# Fitting a minibinder to a DUF924 protein

A tryptophan stands out in the binding site of this DUF924 domain-containing protein from Synechococcales, surrounded by a proline, a phenylalanine and several arginines. All structures and binding effects described here are predicted, and none has been measured.

Target sequence: MLHPQTNTDPIGAKAVLHFWFEDCRPWQWFRQRDAFDALIRARFGVLVASALAGQLASWEQESDQALALVLLLDQFTRQVYRGKPQAYSGDVHALALSQRALANGWIKAEPQRVRRQFWLMPMLHSENAAVVEQAIPLLERFADSGTADVARANLMELQRHGHYRRRRQR

Starting minibinder, 76 residues: MSSLFDDDEESIYSEEELDKLDEKLEELYQIAKEMKKNGEDFDDTIEEMAEEIKKEFPSVSLTIFINIWLNIEYND

Predicted structure:
């Protein structure tokens, strides 16, 4: 039986990173499976709520803790609140963390490409076309061309419609 | 290619088909990890197994295989 992770100190950040990068398989990251959403909700739902409420500001001072916070705001939130507007409510905060990490040199200093990929996901997820356009060369450099292609598709949708239509069909 | 955001990309696959796909992905992952551990080049193996998986599951996201490669290459 899994117990909720409710710890708001740095050890909670280690649990988030371990779960995402070590316990999960890469194919779990990008598929919609009810059991996986339920697992994240049960284990991390309280941390996600704390992140969305701005209660994890202490995590922003150190690179690993800030990446864990980005995962809570940008990734876990989408799974905990799938189909609800709360799924995207962390995006502005996650974007700010991503852009600060870039400016601080944290993304360049990160040796693991997959962690650099998730650092940049908030830029790829932005509904600001200028942000997504900036993300494309960064994703080519720090992540991979497949992820950059997703950003290119996102940019085209924003240029065509001004927003991501799937987010508003509910 | 749109599976990285809003992961509402509906798979046309049933839960049972997704379980089967995950078993094949796990096999690919473990084989490539063992090759990495042994100092062997696993790029061609990932490509070959990905092609076989895509024959059975044509709607599988291609970024899955890139992310598997990235995870093995950089997750020491």

That tryptophan, target W27, meets the binder's first and third helices, while the binder's N-terminal loop reaches toward target H125, V150 and R167. Each design makes one or two substitutions in the working design, the best binder so far, and is compared with it.

## 1. What does I66→F do in the third helix?

Predicted affinity rises. Isoleucine only grazes target D144 and G146, whereas phenylalanine rests against both. Glycine has no side chain, so it probably leaves a surface that a flat ring can cover. F66 joins the working design.

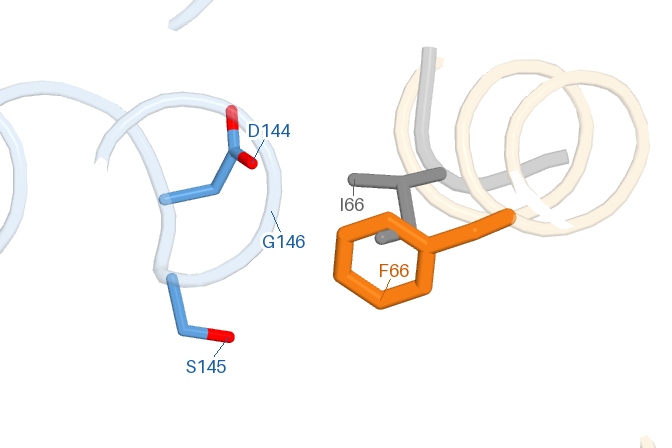
I66→F beside target D144, S145 and G146, with the old side chain gray, the new one orange and target residues blue. These views use one predicted model apiece and draw its polar contacts as dashes; only those that persist from model to model count as bonds in the text.

## 2. How does Y29→K fare in the first helix?

Predicted affinity falls sharply. Tyrosine lies against target R25, P26 and W27, but the lysine design has no reliable modelled placement. Losing the ring's broad packing surface is a plausible cause, and Y29 stays.

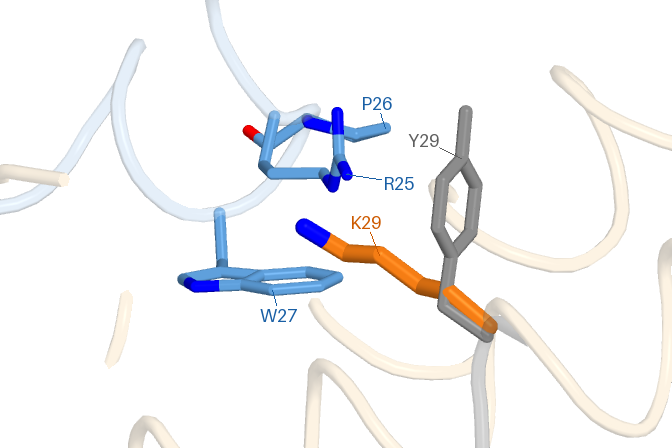
Y29→K laid onto the earlier pose, near target R25, P26 and W27.

## 3. What follows from D22→E with I64→A?

The pair brings a large fall in predicted affinity and is dropped. In the first helix, glutamate preserves aspartate's salt bridges to target R31 and R33 and also reaches W27. In the third, alanine gives up most of isoleucine's contact with that tryptophan. Lost hydrophobic packing could be responsible, but the two effects cannot be separated.

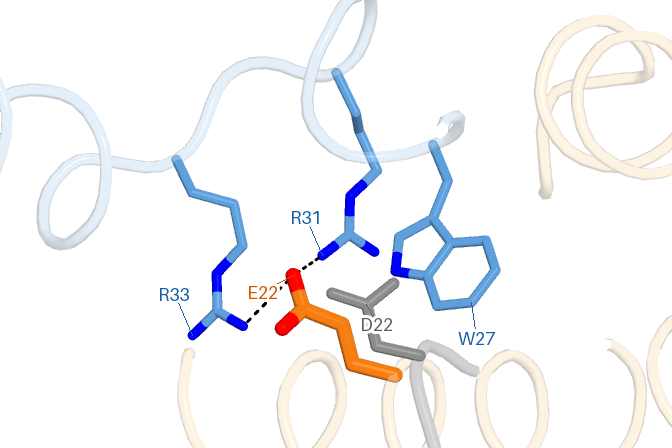
D22→E with target W27, R31 and R33.

## 4. What happens with N71→Q in the third helix?

Predicted affinity falls steeply, so N71 remains. Glutamine keeps asparagine's contact with target P26 and adds hydrogen bonds to the backbone of target F21 and C24. However, the binder shifts, separating its Y29 from target P26 and its L70 from target D144. The rearrangement may cost more than the new bonds return.

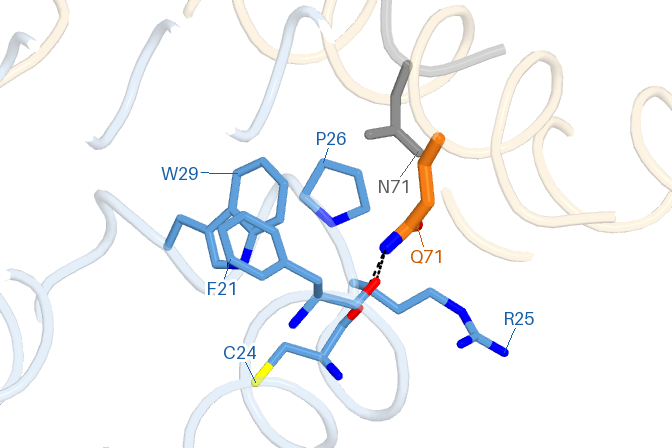
N71→Q among target F21, C24, P26 and W29.

## 5. How does Y29→Q compare with the working design?

It causes a large fall in predicted affinity and is discarded. Tyrosine's packing against target R25, P26 and W27 gives way to an uncertain binding arrangement. Because glutamine is neutral, the missing ring explains both substitutions here better than lysine's charge does.

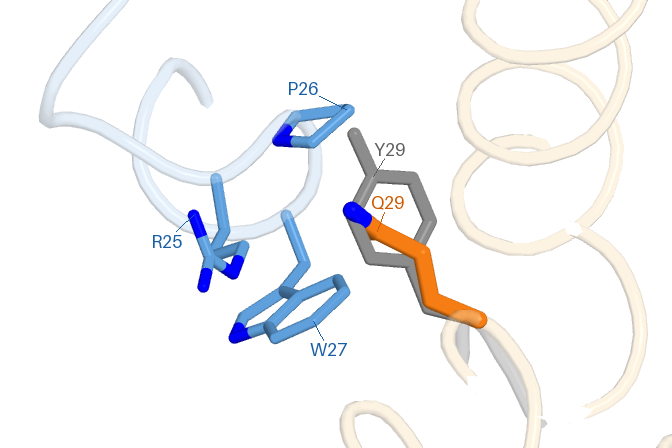
Y29→Q near target R25, P26 and W27.

## 6. What does N67→Q do in the third helix?

Predicted affinity rises, and Q67 is carried forward. Asparagine only brushes target P26 and F30, while glutamine, one carbon longer, settles against F30. The binder also moves: its F5 gains target F30 and V150, and its D6 pairs with target R167, although its Y29 leaves target P26. Both reach and repositioning may contribute.

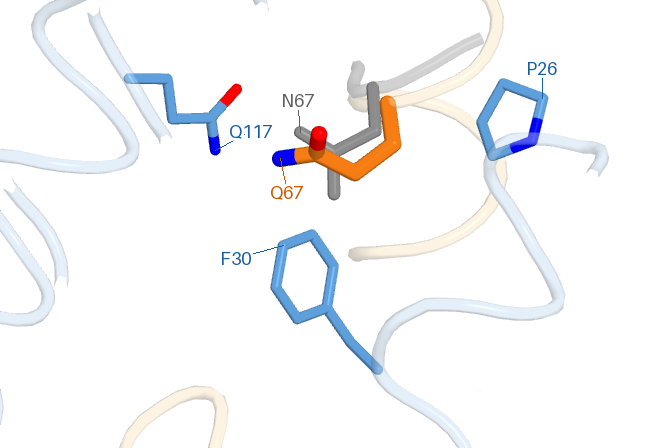
N67→Q with target P26, F30 and Q117.

## 7. What is the effect of D22→Y?

Predicted affinity falls a long way. Tyrosine lies against target W27 and R33 but cannot make aspartate's salt bridges to target R31 and R33. Packing seems a poor replacement for negative charge between two arginines, and D22 is retained.

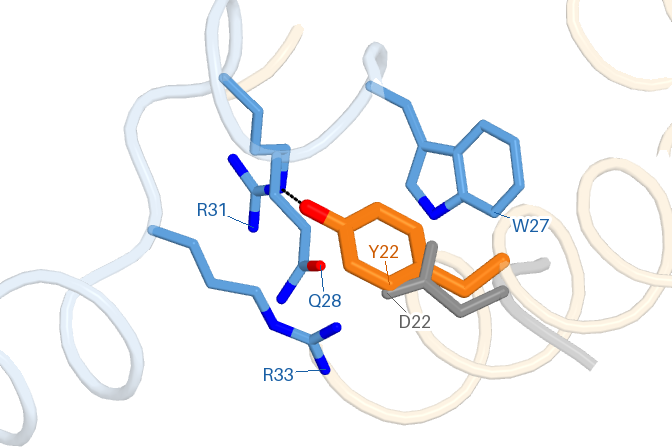
D22→Y beside target W27, R31 and R33.

## 8. How does the charge reversal E9→R fare in the loop?

Predicted affinity holds steady, and E9 stays. Glutamate skims target Q32, and arginine finds no lasting partner. As the binder shifts, its D6 loses salt bridges to target R78 and R167 while its E10 gains one to target R31, perhaps in compensation.

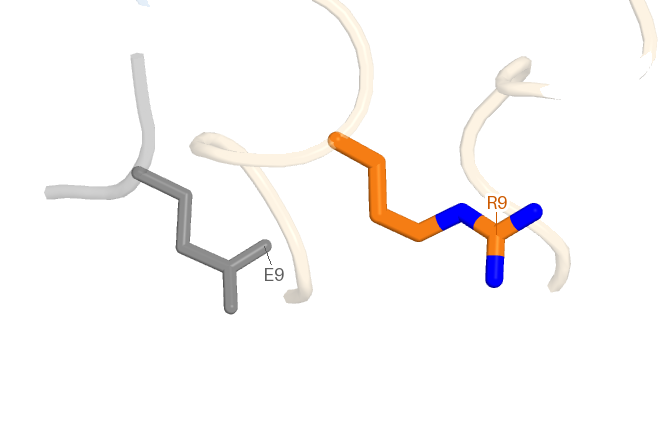
E9→R with the old binder laid onto the new pose and no target residue close enough to draw.

## 9. What comes of L4→A in the loop?

There is little change in predicted affinity. Leucine makes a backbone hydrogen bond with target H125, whereas alanine merely brushes target F30. The leucine side chain appears to add little here, though the working design keeps it.

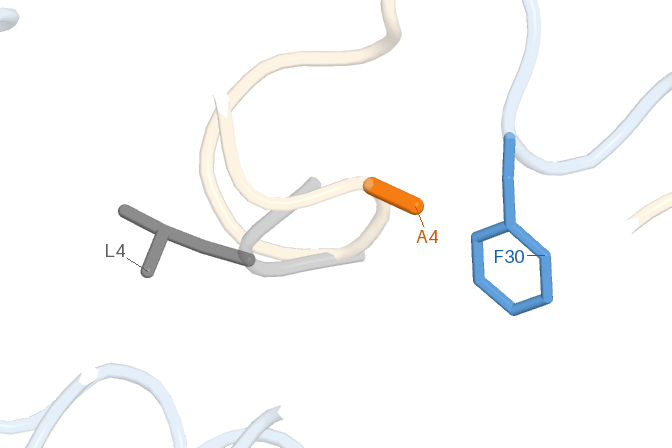
L4→A near target F30, with the old binder laid onto the new pose.

## 10. What do F5→Q and T63→F do together?

They raise predicted affinity, and both enter the working design. In the loop, position 5 trades packing against target F30, M121 and V150 for contact with target Q75 and H125, hydrogen bonding to Q75 and the target W29 backbone. In the third helix, threonine has no stable partner, but phenylalanine covers target F30, G146 and T147. The gain could come from the polar bonds, the added packing or both.

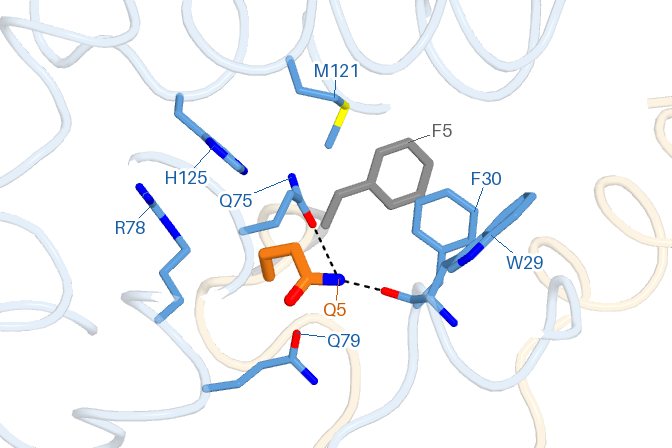
F5→Q among target W29, F30, Q75, M121 and H125.

## 11. Does D6→E make a difference in the loop?

Predicted affinity is essentially unchanged, so D6 remains. Aspartate forms salt bridges with target R78 and R167, while glutamate holds no persistent contact. Such bridges may be worth little on a mobile loop, where water competes for the charges.

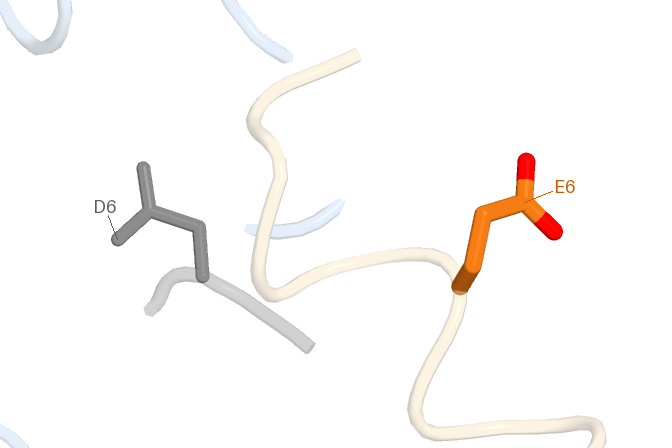
D6→E with the old binder laid onto the new pose and no target residue within drawing range.

## 12. What happens with L4→E?

Predicted affinity stays level, and L4 is kept. Leucine now lies against target F30, M121 and V150. Glutamate instead forms salt bridges with target R78 and R167, which binder D6 loses. One acid apparently takes over from another without net benefit.

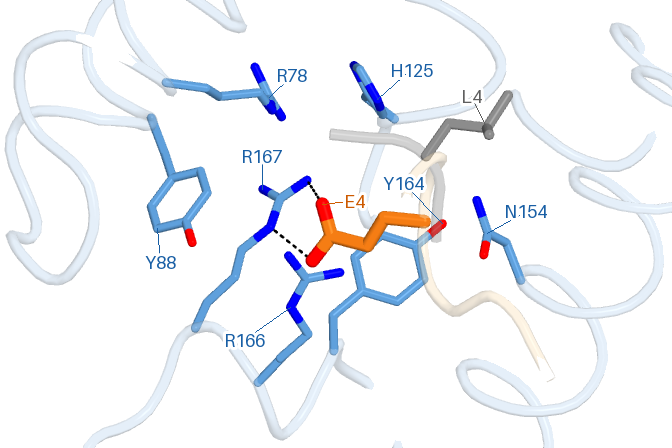
L4→E with target R78, H125, N154, Y164 and R167.

## 13. How does E10→S fare in the loop?

It leaves predicted affinity about the same and is not adopted. Glutamate has no regular target partner and serine only grazes target Q32, suggesting a peripheral position.

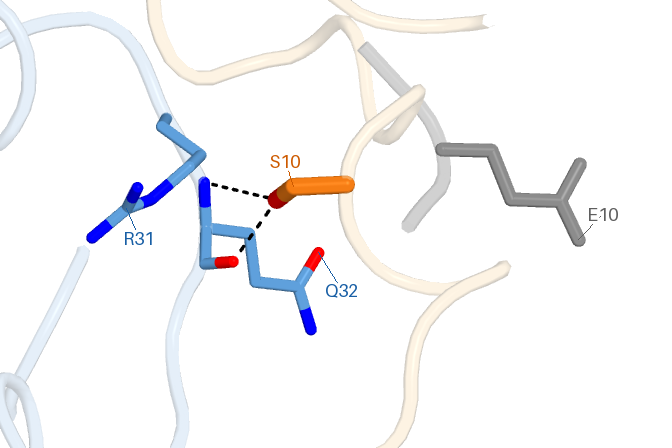
E10→S near target R31 and Q32, with the old binder laid onto the new pose.

## 14. What does I68→F do in the third helix?

Predicted affinity falls sharply, and I68 stays. Isoleucine fits against both target P26 and W27, but phenylalanine keeps only W27. Binder L4, Q5 and E15 also lose hydrogen bonds, while new contacts form with target R31. The ring is probably the wrong shape for this spot.

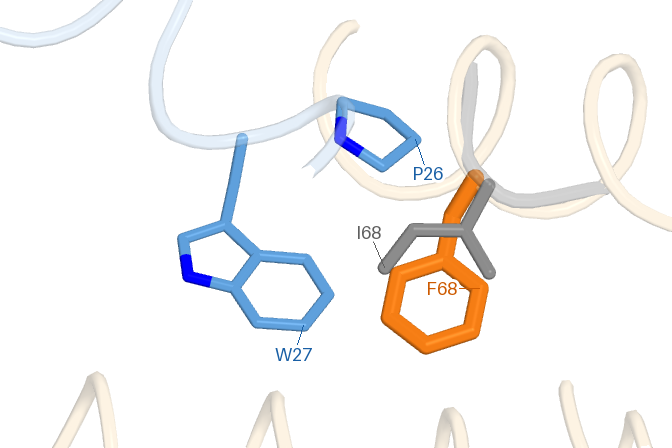
I68→F against target P26 and W27.

## 15. What follows from D8→I in the loop?

Predicted affinity hardly moves, so D8 remains. Aspartate has no consistent contact in the working design, whereas isoleucine meets target F30 and R31. Binder L4 loses its own contact with that phenylalanine, and binder L4 and Q5 each lose a hydrogen bond, possibly cancelling the gain.

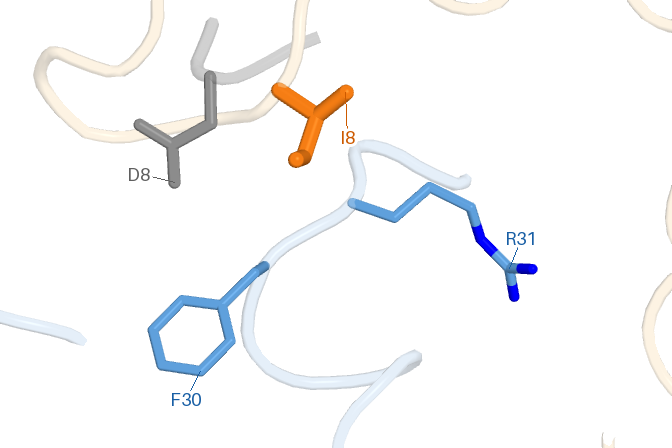
D8→I beside target F30 and R31.

## 16. What is the effect of N71→I?

Predicted affinity is much the same, and N71 is retained. Isoleucine exchanges asparagine's contact with target P26 for target W29 and V114. Alongside the glutamine result, this suggests that side-chain length matters more here than polarity.

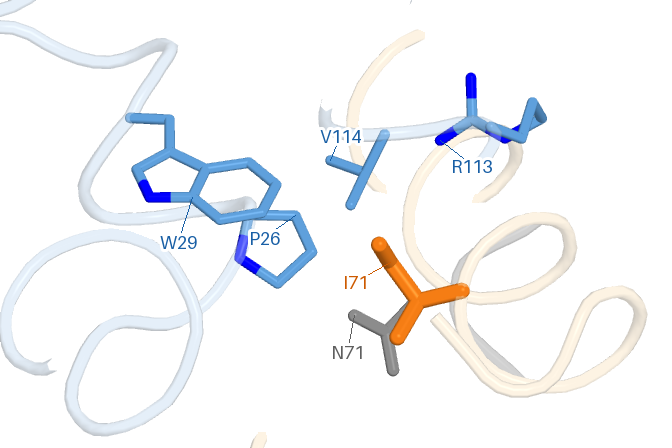
N71→I among target P26, W29, R113 and V114.

## 17. What comes of E15→A in the first helix?

No clear change in predicted affinity follows, and E15 stays. Alanine keeps the backbone hydrogen bond with target R33 but loses glutamate's salt bridge to it and a hydrogen bond to target A35. It also removes a negative charge near target D34, which may offset those losses.

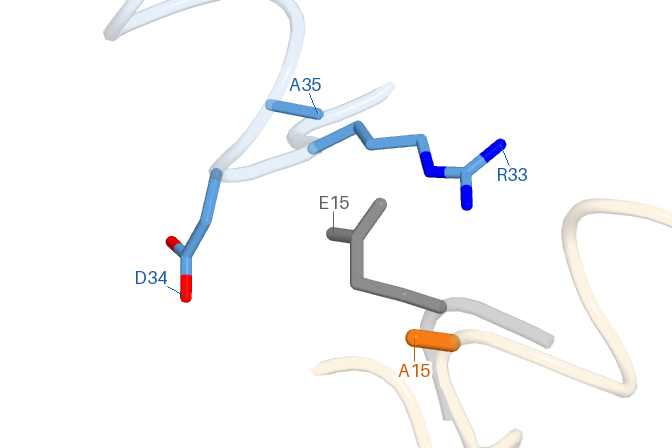
E15→A with target R33, D34 and A35.

## 18. How does D6→E fare alongside E23→A?

Predicted affinity holds level, and neither substitution is kept. Position 23, in the first helix, has no lasting target contact in either form. This time E6 preserves aspartate's salt bridges to target R78 and R167. Design 11 fares similarly without them, so they seem to contribute little.

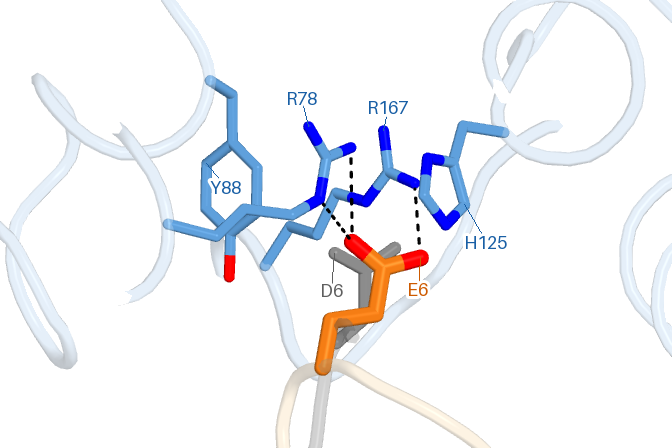
D6→E near target R78, Y88, H125 and R167.

## What this target wants from a binder

The best overall is design 10, which carries F5→Q, T63→F, I66→F and N67→Q. Its predicted affinity is far above that of the starting binder, and its interface is modelled with confidence.

Final sequence: MSSLQDDDEESIYSEEELDKLDEKLEELYQIAKEMKKNGEDFDDTIEEMAEEIKKEFPSVSLFIFFQIWLNIEYND

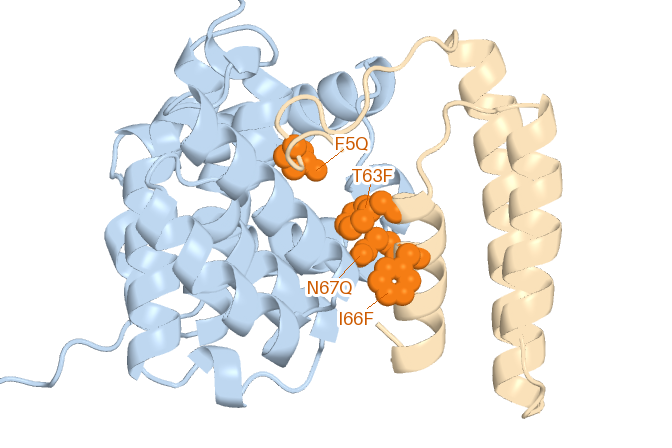
The final complex, with the target pale blue, the binder pale orange and side chains that differ from the start as orange spheres.

The predictions favor close packing around target P26 and W27, with an aromatic ring at binder position 29 and a branched aliphatic side chain at 68, and possibly at 64. They favor an acid at binder position 22, between target R31 and R33. Along the binder's third helix, they prefer phenylalanine at 66 over target G146, glutamine at 67 against target F30, and a compact residue at 71. Binder Q5 and F63 are supported only as a pair.

The predictions argue against replacing binder Y29 with a flexible polar residue, putting rings at 22 or 68, lengthening N71 to glutamine, or combining D22→E with I64→A. The substitutions tried at binder positions 4, 6, 8, 9, 10, 15 and 23 make little predicted difference, even when they create or remove salt bridges.